A glycine, the one residue without a side chain, sat in a helix at the binding site of the YozE SAM-like domain-containing protein from Sphingomonas. Leucines, methionines, alanines and several acidic residues shared the site, and the binder designed against it was a 119-residue nanobody.

Target sequence: MTDHDDDQQEPRPAFGQWLVTQKDRNDLVGQLAIGAVADRRFPRNGDPEAVRKHLSAMQAEGDMFAAVDDAESDWLSA

Starting nanobody: QLQLQESGPGLVKPSETLSLTCTVSGGSVSSAYYLWGWIRQPPGKGLEWIGHILLLENTDYEPSLENRVTISVDTSKNQFSLKLSSVTAADTAVYYCARFLKRGLFDHRGQGTLVTVSS

Computed backbone of the complex, before any changes:
């Protein structure tokens, strides 16, 4: 019994790093990614909560927070 | 509900600058990561994307218009604007302001305003 438990160990890219690769999507996650690429202050090494905090400070609308939820789900499944 | 309304002169002389303003209500032009911009429809033709602005300063313009187009935002009035310089008869069109999800794809649009370029 070897303990190669790769399912429990990283390296998954940080959420912010993964998100900027999603800019070509045709949904609100794509829109969020386009914004993240353009935003020099976007937390590229951040987790989903860092991104939510950043968007809250930028007065984002509910659609963008829903997009973060969808993106997080996809990121965790990647 | 988010509403967009174009305003500005409907007649512009050749070689002069076309200038339009879009007033945003029911939402904020400062809201993060939305794209605010302009499309137009020349008589008898389809919609043409002109450009948009992101984060109040990050502009992207149709390459054929890039030399003549400026889009800017006035957060104090909750407005954004279009200036198109050196106009010719080819610039006659119905102009719409819009909120875009990405280049060429919008989810809200104004009713449009006809601008005629004529002597």
């Amino acid at each position: 019994m070897t303990d190669h438990d790769d399912d429990q160990q990283e390296p998954r890219p940080a959420f912010g790093q993964w998100l900027v690769t999603q800019k070509d999507r045709n949904d609100l996650v794509g829109q969020l990614a386009i914004g993240a690429v353009a935003d020099r202050r976007f937390p590229r090494n951040g987790d989903p909560e860092a991104v939510r905090k950043h968007l809250s400070a930028m007065q984002a609308e509910g659609d963008m927070f829903a997009a973060v939820d969808d993106a997080e789900s996809d990121w965790l499944s990647a | 509900q988010l509403q967009l309304q174009e305003s500005g002169p409907g007649l512009v002389k050749p070689s002069e600058t076309l200038s339009l303003t879009c007033t945003v209500s029911g939402g904020s032009v400062s809201s993060a990561y939305y794209l605010w911009g302009w499309i137009r429809q020349p008589p008898g033709k389809g919609l043409e994307w002109i450009g948009h602005i992101l984060l109040l300063e990050n502009t992207d313009y149709e390459p054929s218009l890039e030399n003549r187009v400026t889009i800017s935002v006035d957060t104090s009035k909750n407005q954004f604007s279009l200036k198109l310089s050196s106009v010719t008869a080819a610039d006659t069109a119905v102009y719409y302001c819009a909120r875009f999800l990405k280049r060429g794809l919008f989810d809200h649009r104004g009713q449009g305003t006809l601008v005629t370029v004529s002597s």

All structures and binding outcomes here were computed, and none was measured. Numbering runs sequentially along each chain and follows no antibody scheme.

In the starting model, the binder's CDR1 placed Y33 against the target's L32, G35, A36, D39, L55 and M58, with a hydrogen bond to D39 and another from its backbone to Q31. In the same loop, S31, A32 and Y34 faced the target stretch from M58 to M64. CDR2 laid L54 and L55 around target A38. From CDR3, R99 formed a salt bridge with target E61, and K102 a hydrogen bond with target N26.

Once A32Y and Y33N were introduced in the first round, the binder was predicted to bind far more loosely. Its A32 had rested on target M58 and A60, beside the broad footprint of Y33, but the variant could not be placed reliably. Crowding at position 32 or loss of the ring at 33 could have been responsible.

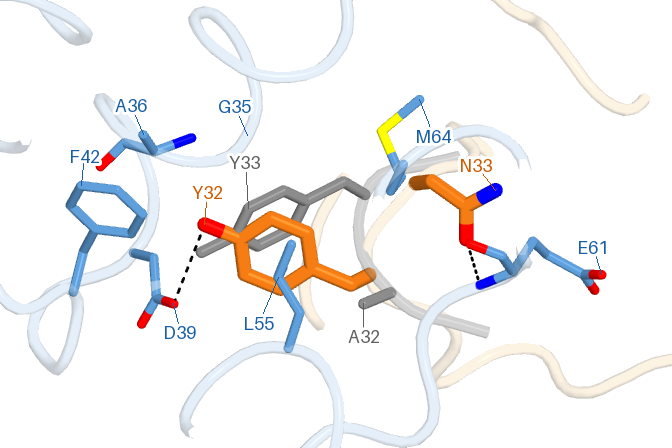
A32Y and Y33N, with old side chains in gray and new ones in orange, among target residues in blue that include G35, D39, L55 and M64. Only one of the repeated predictions is pictured each time, with dashes for its possible hydrogen bonds; the text counts only contacts that most of the models share.

In round two, the L55V form performed far worse in the prediction than the starting design. The binder's leucine had lain against target A38 and D39, and with valine no dependable arrangement emerged. Valine is also hydrophobic but is shorter and branches nearer the backbone, so reach and shape probably mattered.

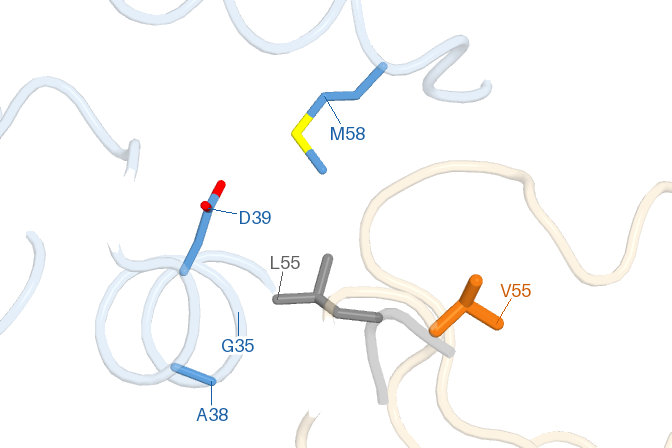
Binder edit L55V, laid onto the earlier design's pose, beside target G35, A38, D39 and M58.

Round three tested Y34F, and the computed verdict was a loss. The tyrosine had touched target E61 and M64 and hydrogen-bonded to D63. Phenylalanine, lacking the hydroxyl, settled against Q31 and M64 without that bond, while binder S31 lost its bond to the backbone of target Q59. The acidic patch seemed to prefer a ring carrying a hydrogen-bond donor.

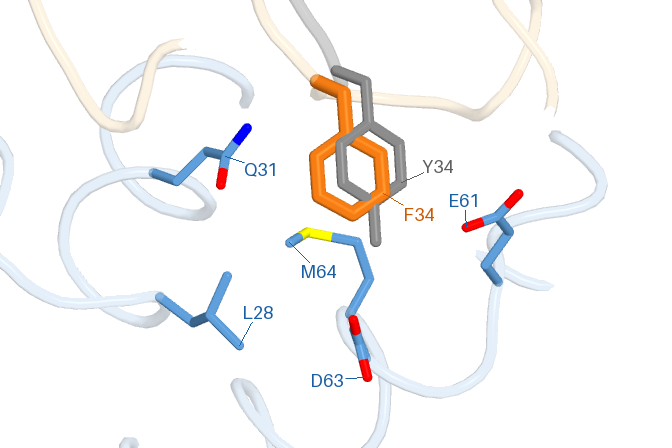
Y34F with target L28, Q31, E61, D63 and M64.

Had the binder taken on Y33L, the edit of round four, the expected result would have been a large loss of binding. The tyrosine had spanned target L32, G35, L55 and M58 while bonding to D39, whereas the leucine variant had no trustworthy placement. Hydrophobic character alone apparently could not replace a long, flat ring with a polar tip.

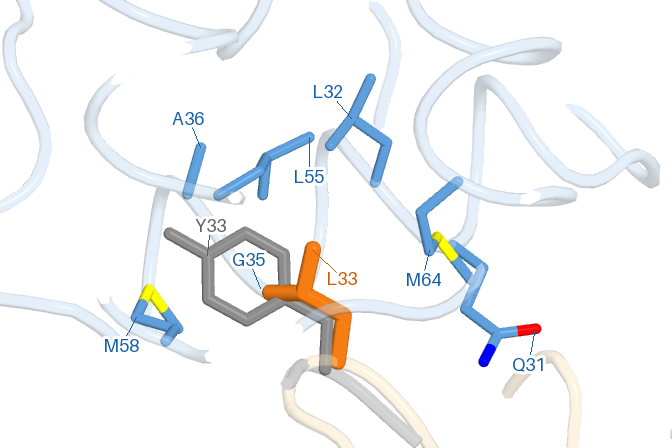
Y33L among target Q31, L32, G35, L55 and M58.

In round five, A32V appeared favorable to predicted binding and was carried forward. Valine met the same target residues as alanine, M58 and A60, and its extra methyl groups plausibly fitted that nonpolar surface more fully. Nearby, binder S31 moved its hydrogen bond from target Q59 to E61, Y33 traded target A36 for M64, and Y34 left target E61. Binder K102 gained a bond to the backbone of target D24.

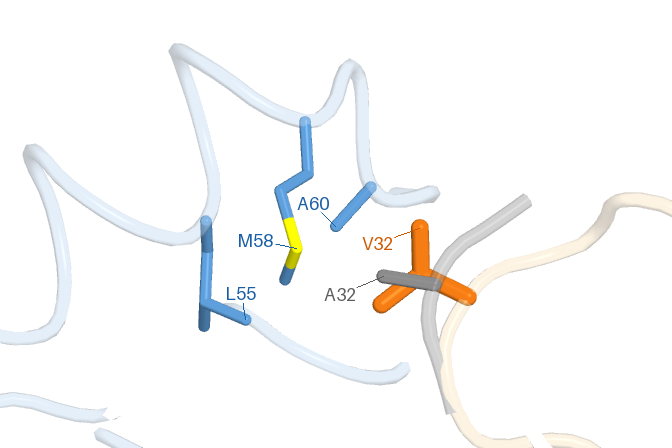
A32V beside target L55, M58 and A60.

With S31K and L101S added in round six, the binder was predicted to bind far more tightly. Where serine had hydrogen-bonded to target E61, lysine lay along that residue and formed salt bridges with E61 and D63, a natural match for a long, positive side chain. Binder Y34 also came to rest against D63. Position 101, in CDR3, only grazed target Q31 and I34 before and after. The contacts pointed toward the lysine, although this round did not separate the edits. Both joined V32 in the best design so far.

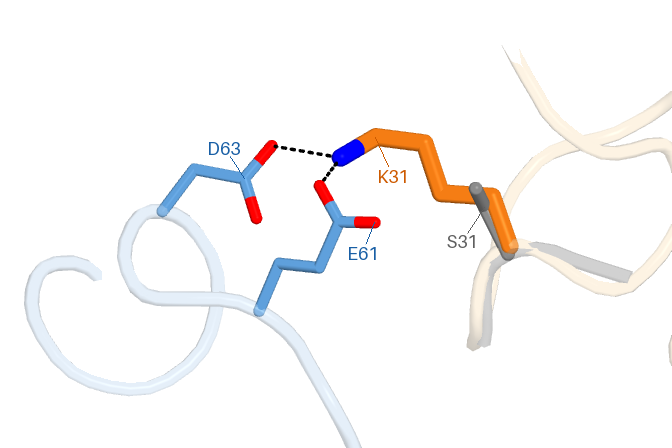
S31K with target E61 and D63.

The Y34P and S101N form of round seven was computed to perform far worse than the best design so far. Binder Y34 had by then been leaning on target Q31 and D63 and bonding to the latter, with S101 at the margin. The variant gave no credible complex. Proline removes the ring and constrains the backbone, which may have disturbed CDR1, but the asparagine's share was unknown.

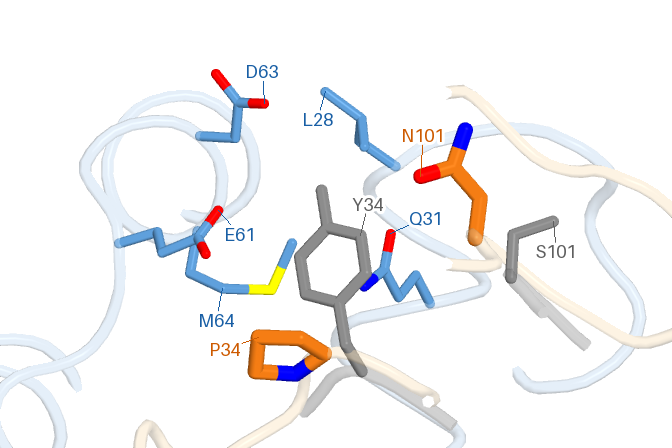
Y34P and S101N with target L28, Q31, E61, D63 and M64.

Round eight paired V32G with N58I, and the predicted verdict was a large loss. Glycine scarcely reached target M58 and A60, which valine had covered, while isoleucine in CDR2 touched target A38 as asparagine had. Binder K31 lost its salt bridges to target E61 and D63 and lay against Q59 instead. A side chain at position 32 may have helped to aim the neighboring lysine, though neither edit was tried alone.

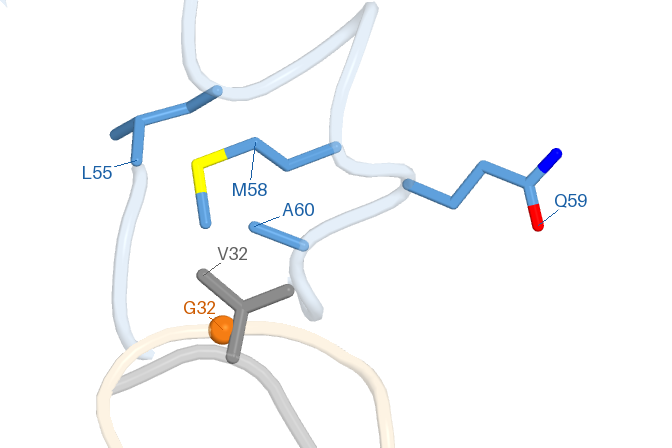
V32G beside target L55, M58, Q59 and A60.

Had Y33F been adopted in round nine, the modelled result would have been weaker binding. Phenylalanine kept the backbone bond to target Q31 and the contacts with L32, G35, L55, M58 and M64, and it added F42, but it no longer touched or bonded to D39. Set beside the larger loss with leucine, this suggested that the ring supplied much of the fit and the hydroxyl added to it.

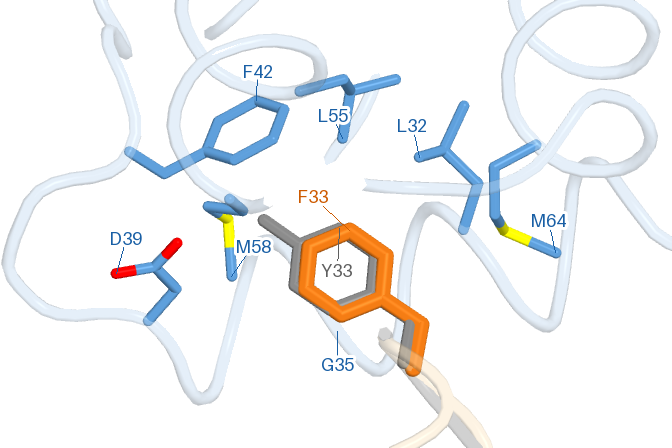
Y33F among target L32, G35, D39, F42, L55, M58 and M64.

Placed in the best design so far in round ten, Y34N seemed unfavorable to predicted binding. Asparagine only brushed target Q31 and made none of the tyrosine's contacts with D63, and binder L54 came away from target I34. An amide can donate a hydrogen bond, but this one was probably too short to deliver it.

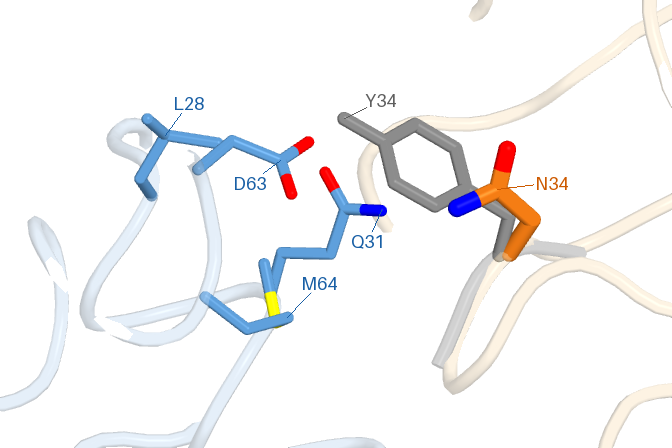
Y34N with target L28, Q31, D63 and M64.

Once K31N was made in round eleven, the binder was expected to hold the target more loosely. The salt bridges to target E61 and D63 gave way to a hydrogen bond with the backbone of M58, and the binder shifted. Its V32 slid from target M58 and A60 to G35, A38 and D39, and its Y33 lost the backbone bond to target Q31. This single edit supported a role for the lysine itself, perhaps in keeping CDR1 in register.

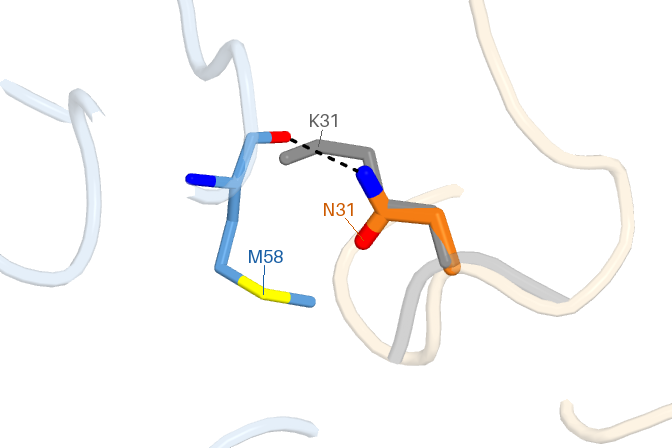
K31N near target M58, with the old binder laid onto the new pose.

In round twelve, the form bearing K31A and V32A fared far worse in the prediction than the best design so far. A31 still touched target E61 but could form no salt bridge, and A32 remained on target M58 and A60 with less bulk. Binder Y34 no longer pressed against target D63, nor binder N58 against target A38. The outcome agreed with the earlier single edits at both positions.

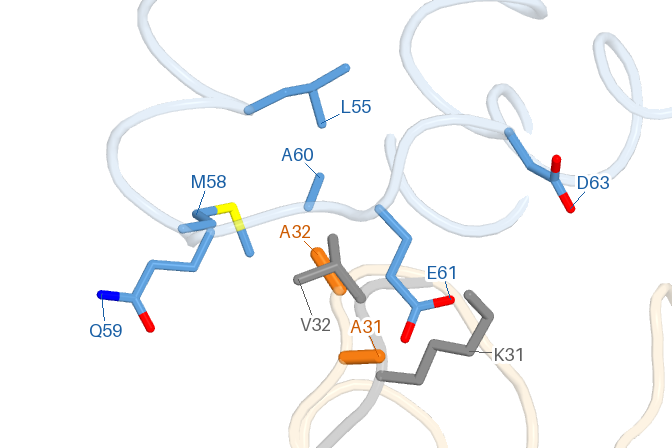
K31A and V32A with target M58, A60, E61 and D63.

For L54Y with N58V, in round thirteen, the computed verdict was a large loss. Binder L54 had covered target I34 and A38, whereas tyrosine kept only A38. V58 made just glancing contact with that alanine, on which N58 had rested, and binder Y34 lost its packing against target D63. Leucine may have suited this helix face better than a rigid ring, but the two effects could not be told apart.

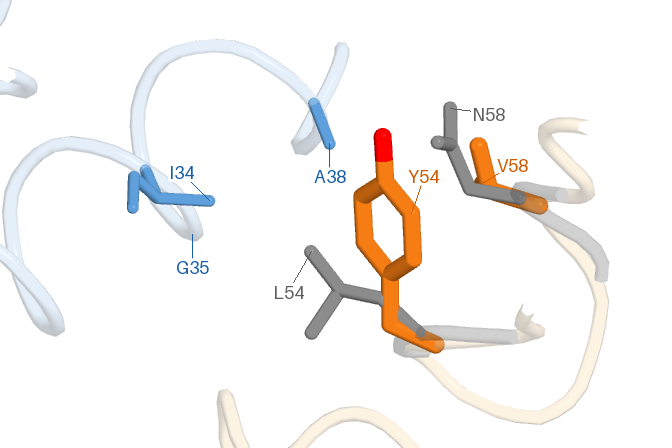
L54Y and N58V beside target I34, G35 and A38.

Had the binder acquired K31R and K102W in round fourteen, predicted binding would have fallen steeply. Arginine preserved the salt bridges with target E61 and D63. Tryptophan exchanged the hydrogen bonds of K102, to target N26 and the D24 backbone, for packing against R25, N26 and I34, and binder S101 gained a backbone bond to target Q31. The lost bonds to that polar loop were the likelier cause, although a cost from arginine was not excluded.

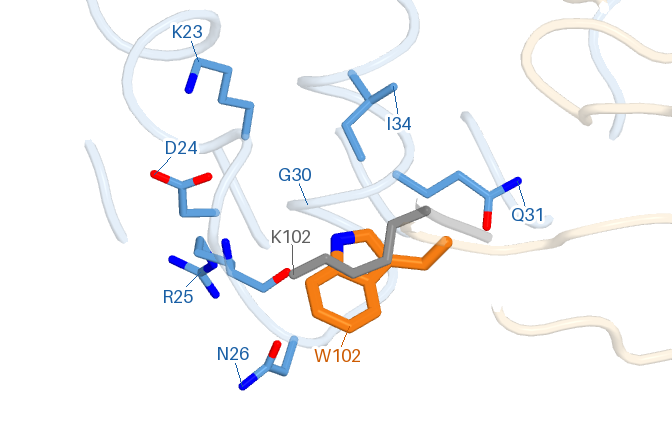
K102W with target D24, R25, N26 and I34.

In round fifteen, N58W with K102D appeared strongly unfavorable to modelled binding. Position 58 moved from target A38 to R40 and R41, and D102 formed a salt bridge with target K23 in place of the bonds to D24 and N26. Binder E57 also paired with target R41, but L54 lost its packing on target I34, and Y34 its packing on target D63. New contacts at the rim apparently did not repay those surrendered.

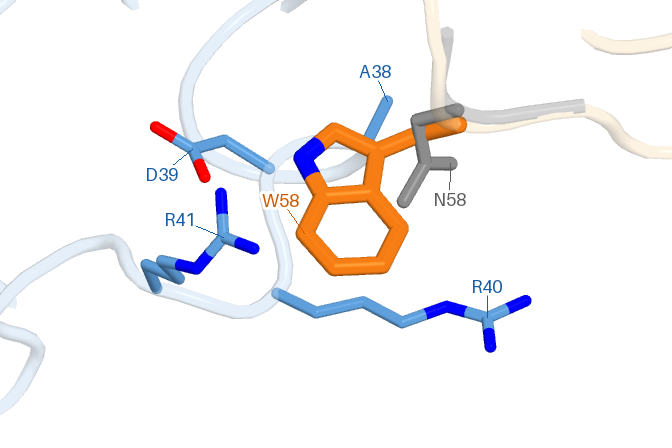
N58W near target A38, D39, R40 and R41, with the old binder laid onto the new pose.

With L55N in place in round sixteen, the binder was predicted to bind more loosely. Its leucine had sat against target A38 and D39, while asparagine merely skimmed G35 and D39. A polar amide is a poor partner for an alanine methyl group. Together with the valine result, this implied a need for both length and nonpolar character.

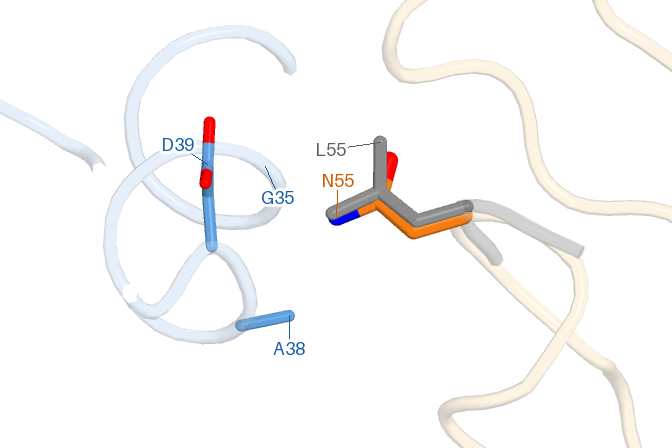
Binder edit L55N beside target G35, A38 and D39.

The Y34R and S101N form of round seventeen performed far worse, by computation, than the best design so far. Arginine replaced the tyrosine's contacts at target Q31 and D63 with salt bridges to E61 and D63, but binder K31 lost its own bridges to those residues. N101 stayed as marginal as serine. The second positive charge seemed to compete with the first for the same carboxylates, though it was not tested alone.

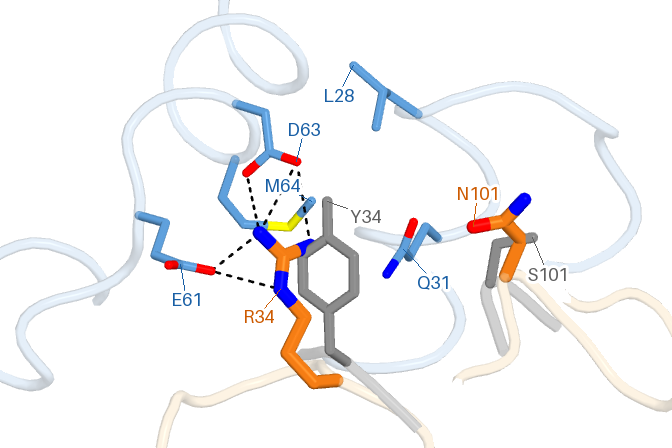
Y34R and S101N with target L28, Q31, E61, D63 and M64.

Round eighteen examined Y34H, and the predicted verdict was a loss. Histidine retained the hydrogen bond to target D63 but not the tyrosine's close fit against Q31 and D63. Phenylalanine had earlier offered packing without the bond and had also fallen short, so the position appeared to need both.

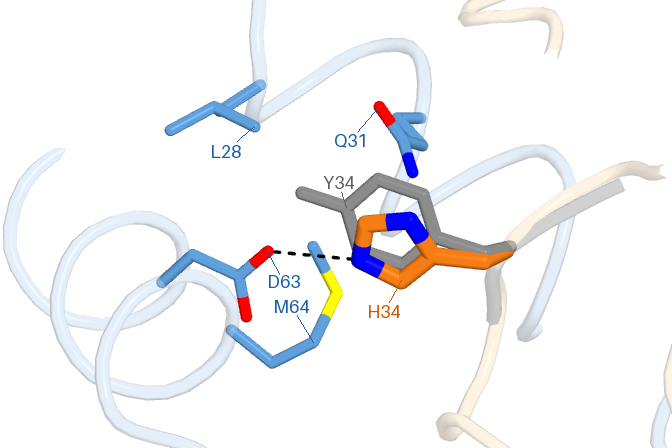
Y34H with target L28, Q31, D63 and M64.

Had the binder taken on Y34S and L54D in round nineteen, a large loss of binding would have been expected. The tyrosine had engaged target Q31 and D63, and the leucine target I34 and A38. The variant's position was too uncertain for new contacts to explain the result. Removing a ring and bringing a carboxylate to a nonpolar patch were both plausible costs.

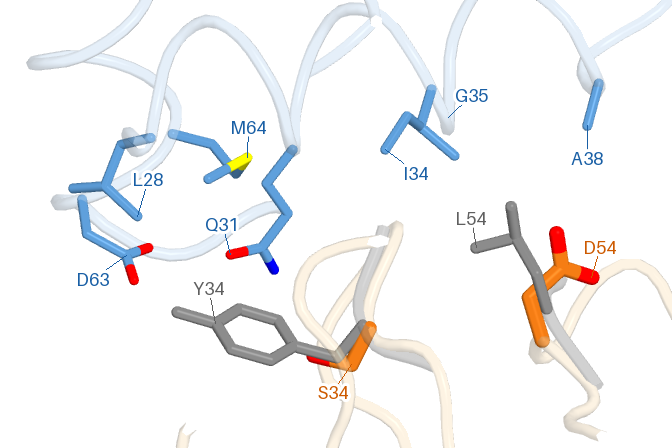
Y34S and L54D with target Q31, I34, A38 and D63.

The best design overall came from round six. It carried S31K, A32V and L101S, had a confidently modelled interface, and was predicted to bind far better than the starting nanobody.

Final nanobody: QLQLQESGPGLVKPSETLSLTCTVSGGSVSKVYYLWGWIRQPPGKGLEWIGHILLLENTDYEPSLENRVTISVDTSKNQFSLKLSSVTAADTAVYYCARFSKRGLFDHRGQGTLVTVSS

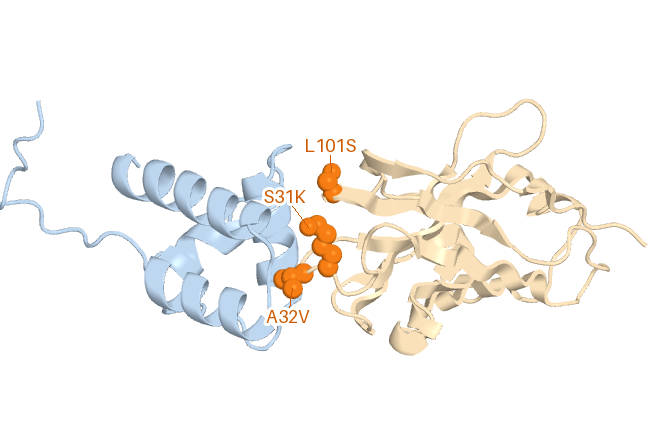
The whole final complex, with the target in pale blue, the binder in pale orange and the side chains changed by S31K, A32V and L101S as orange spheres.

The predictions favored a binder whose CDR1 carried the interface. Position 31 was best served by a lysine reaching target E61 and D63, and position 32 by a compact hydrophobic valine on target M58 and A60. Tyrosine was preferred at both 33 and 34, apparently because it combined packing with a hydrogen bond: one ring lay over target G35 and its hydrophobic neighbors while bonding to D39, and the other lay against Q31 while bonding to D63. Around this core, the favored design kept leucines at binder positions 54 and 55 against target I34, A38 and D39, and a lysine at 102 bonding to target D24 and N26. The evidence for 54 and 102 came only from paired edits, and the separate worth of binder N58 and S101 remained unsettled.

The predictions argued against shrinking either tyrosine or removing its hydroxyl, taking the charge from position 31, and making binder position 55 shorter or polar. Paired edits also cautioned against glycine or a bulky ring at 32, a rival positive charge at 34, and trading established contacts for new ones at the edge of the site.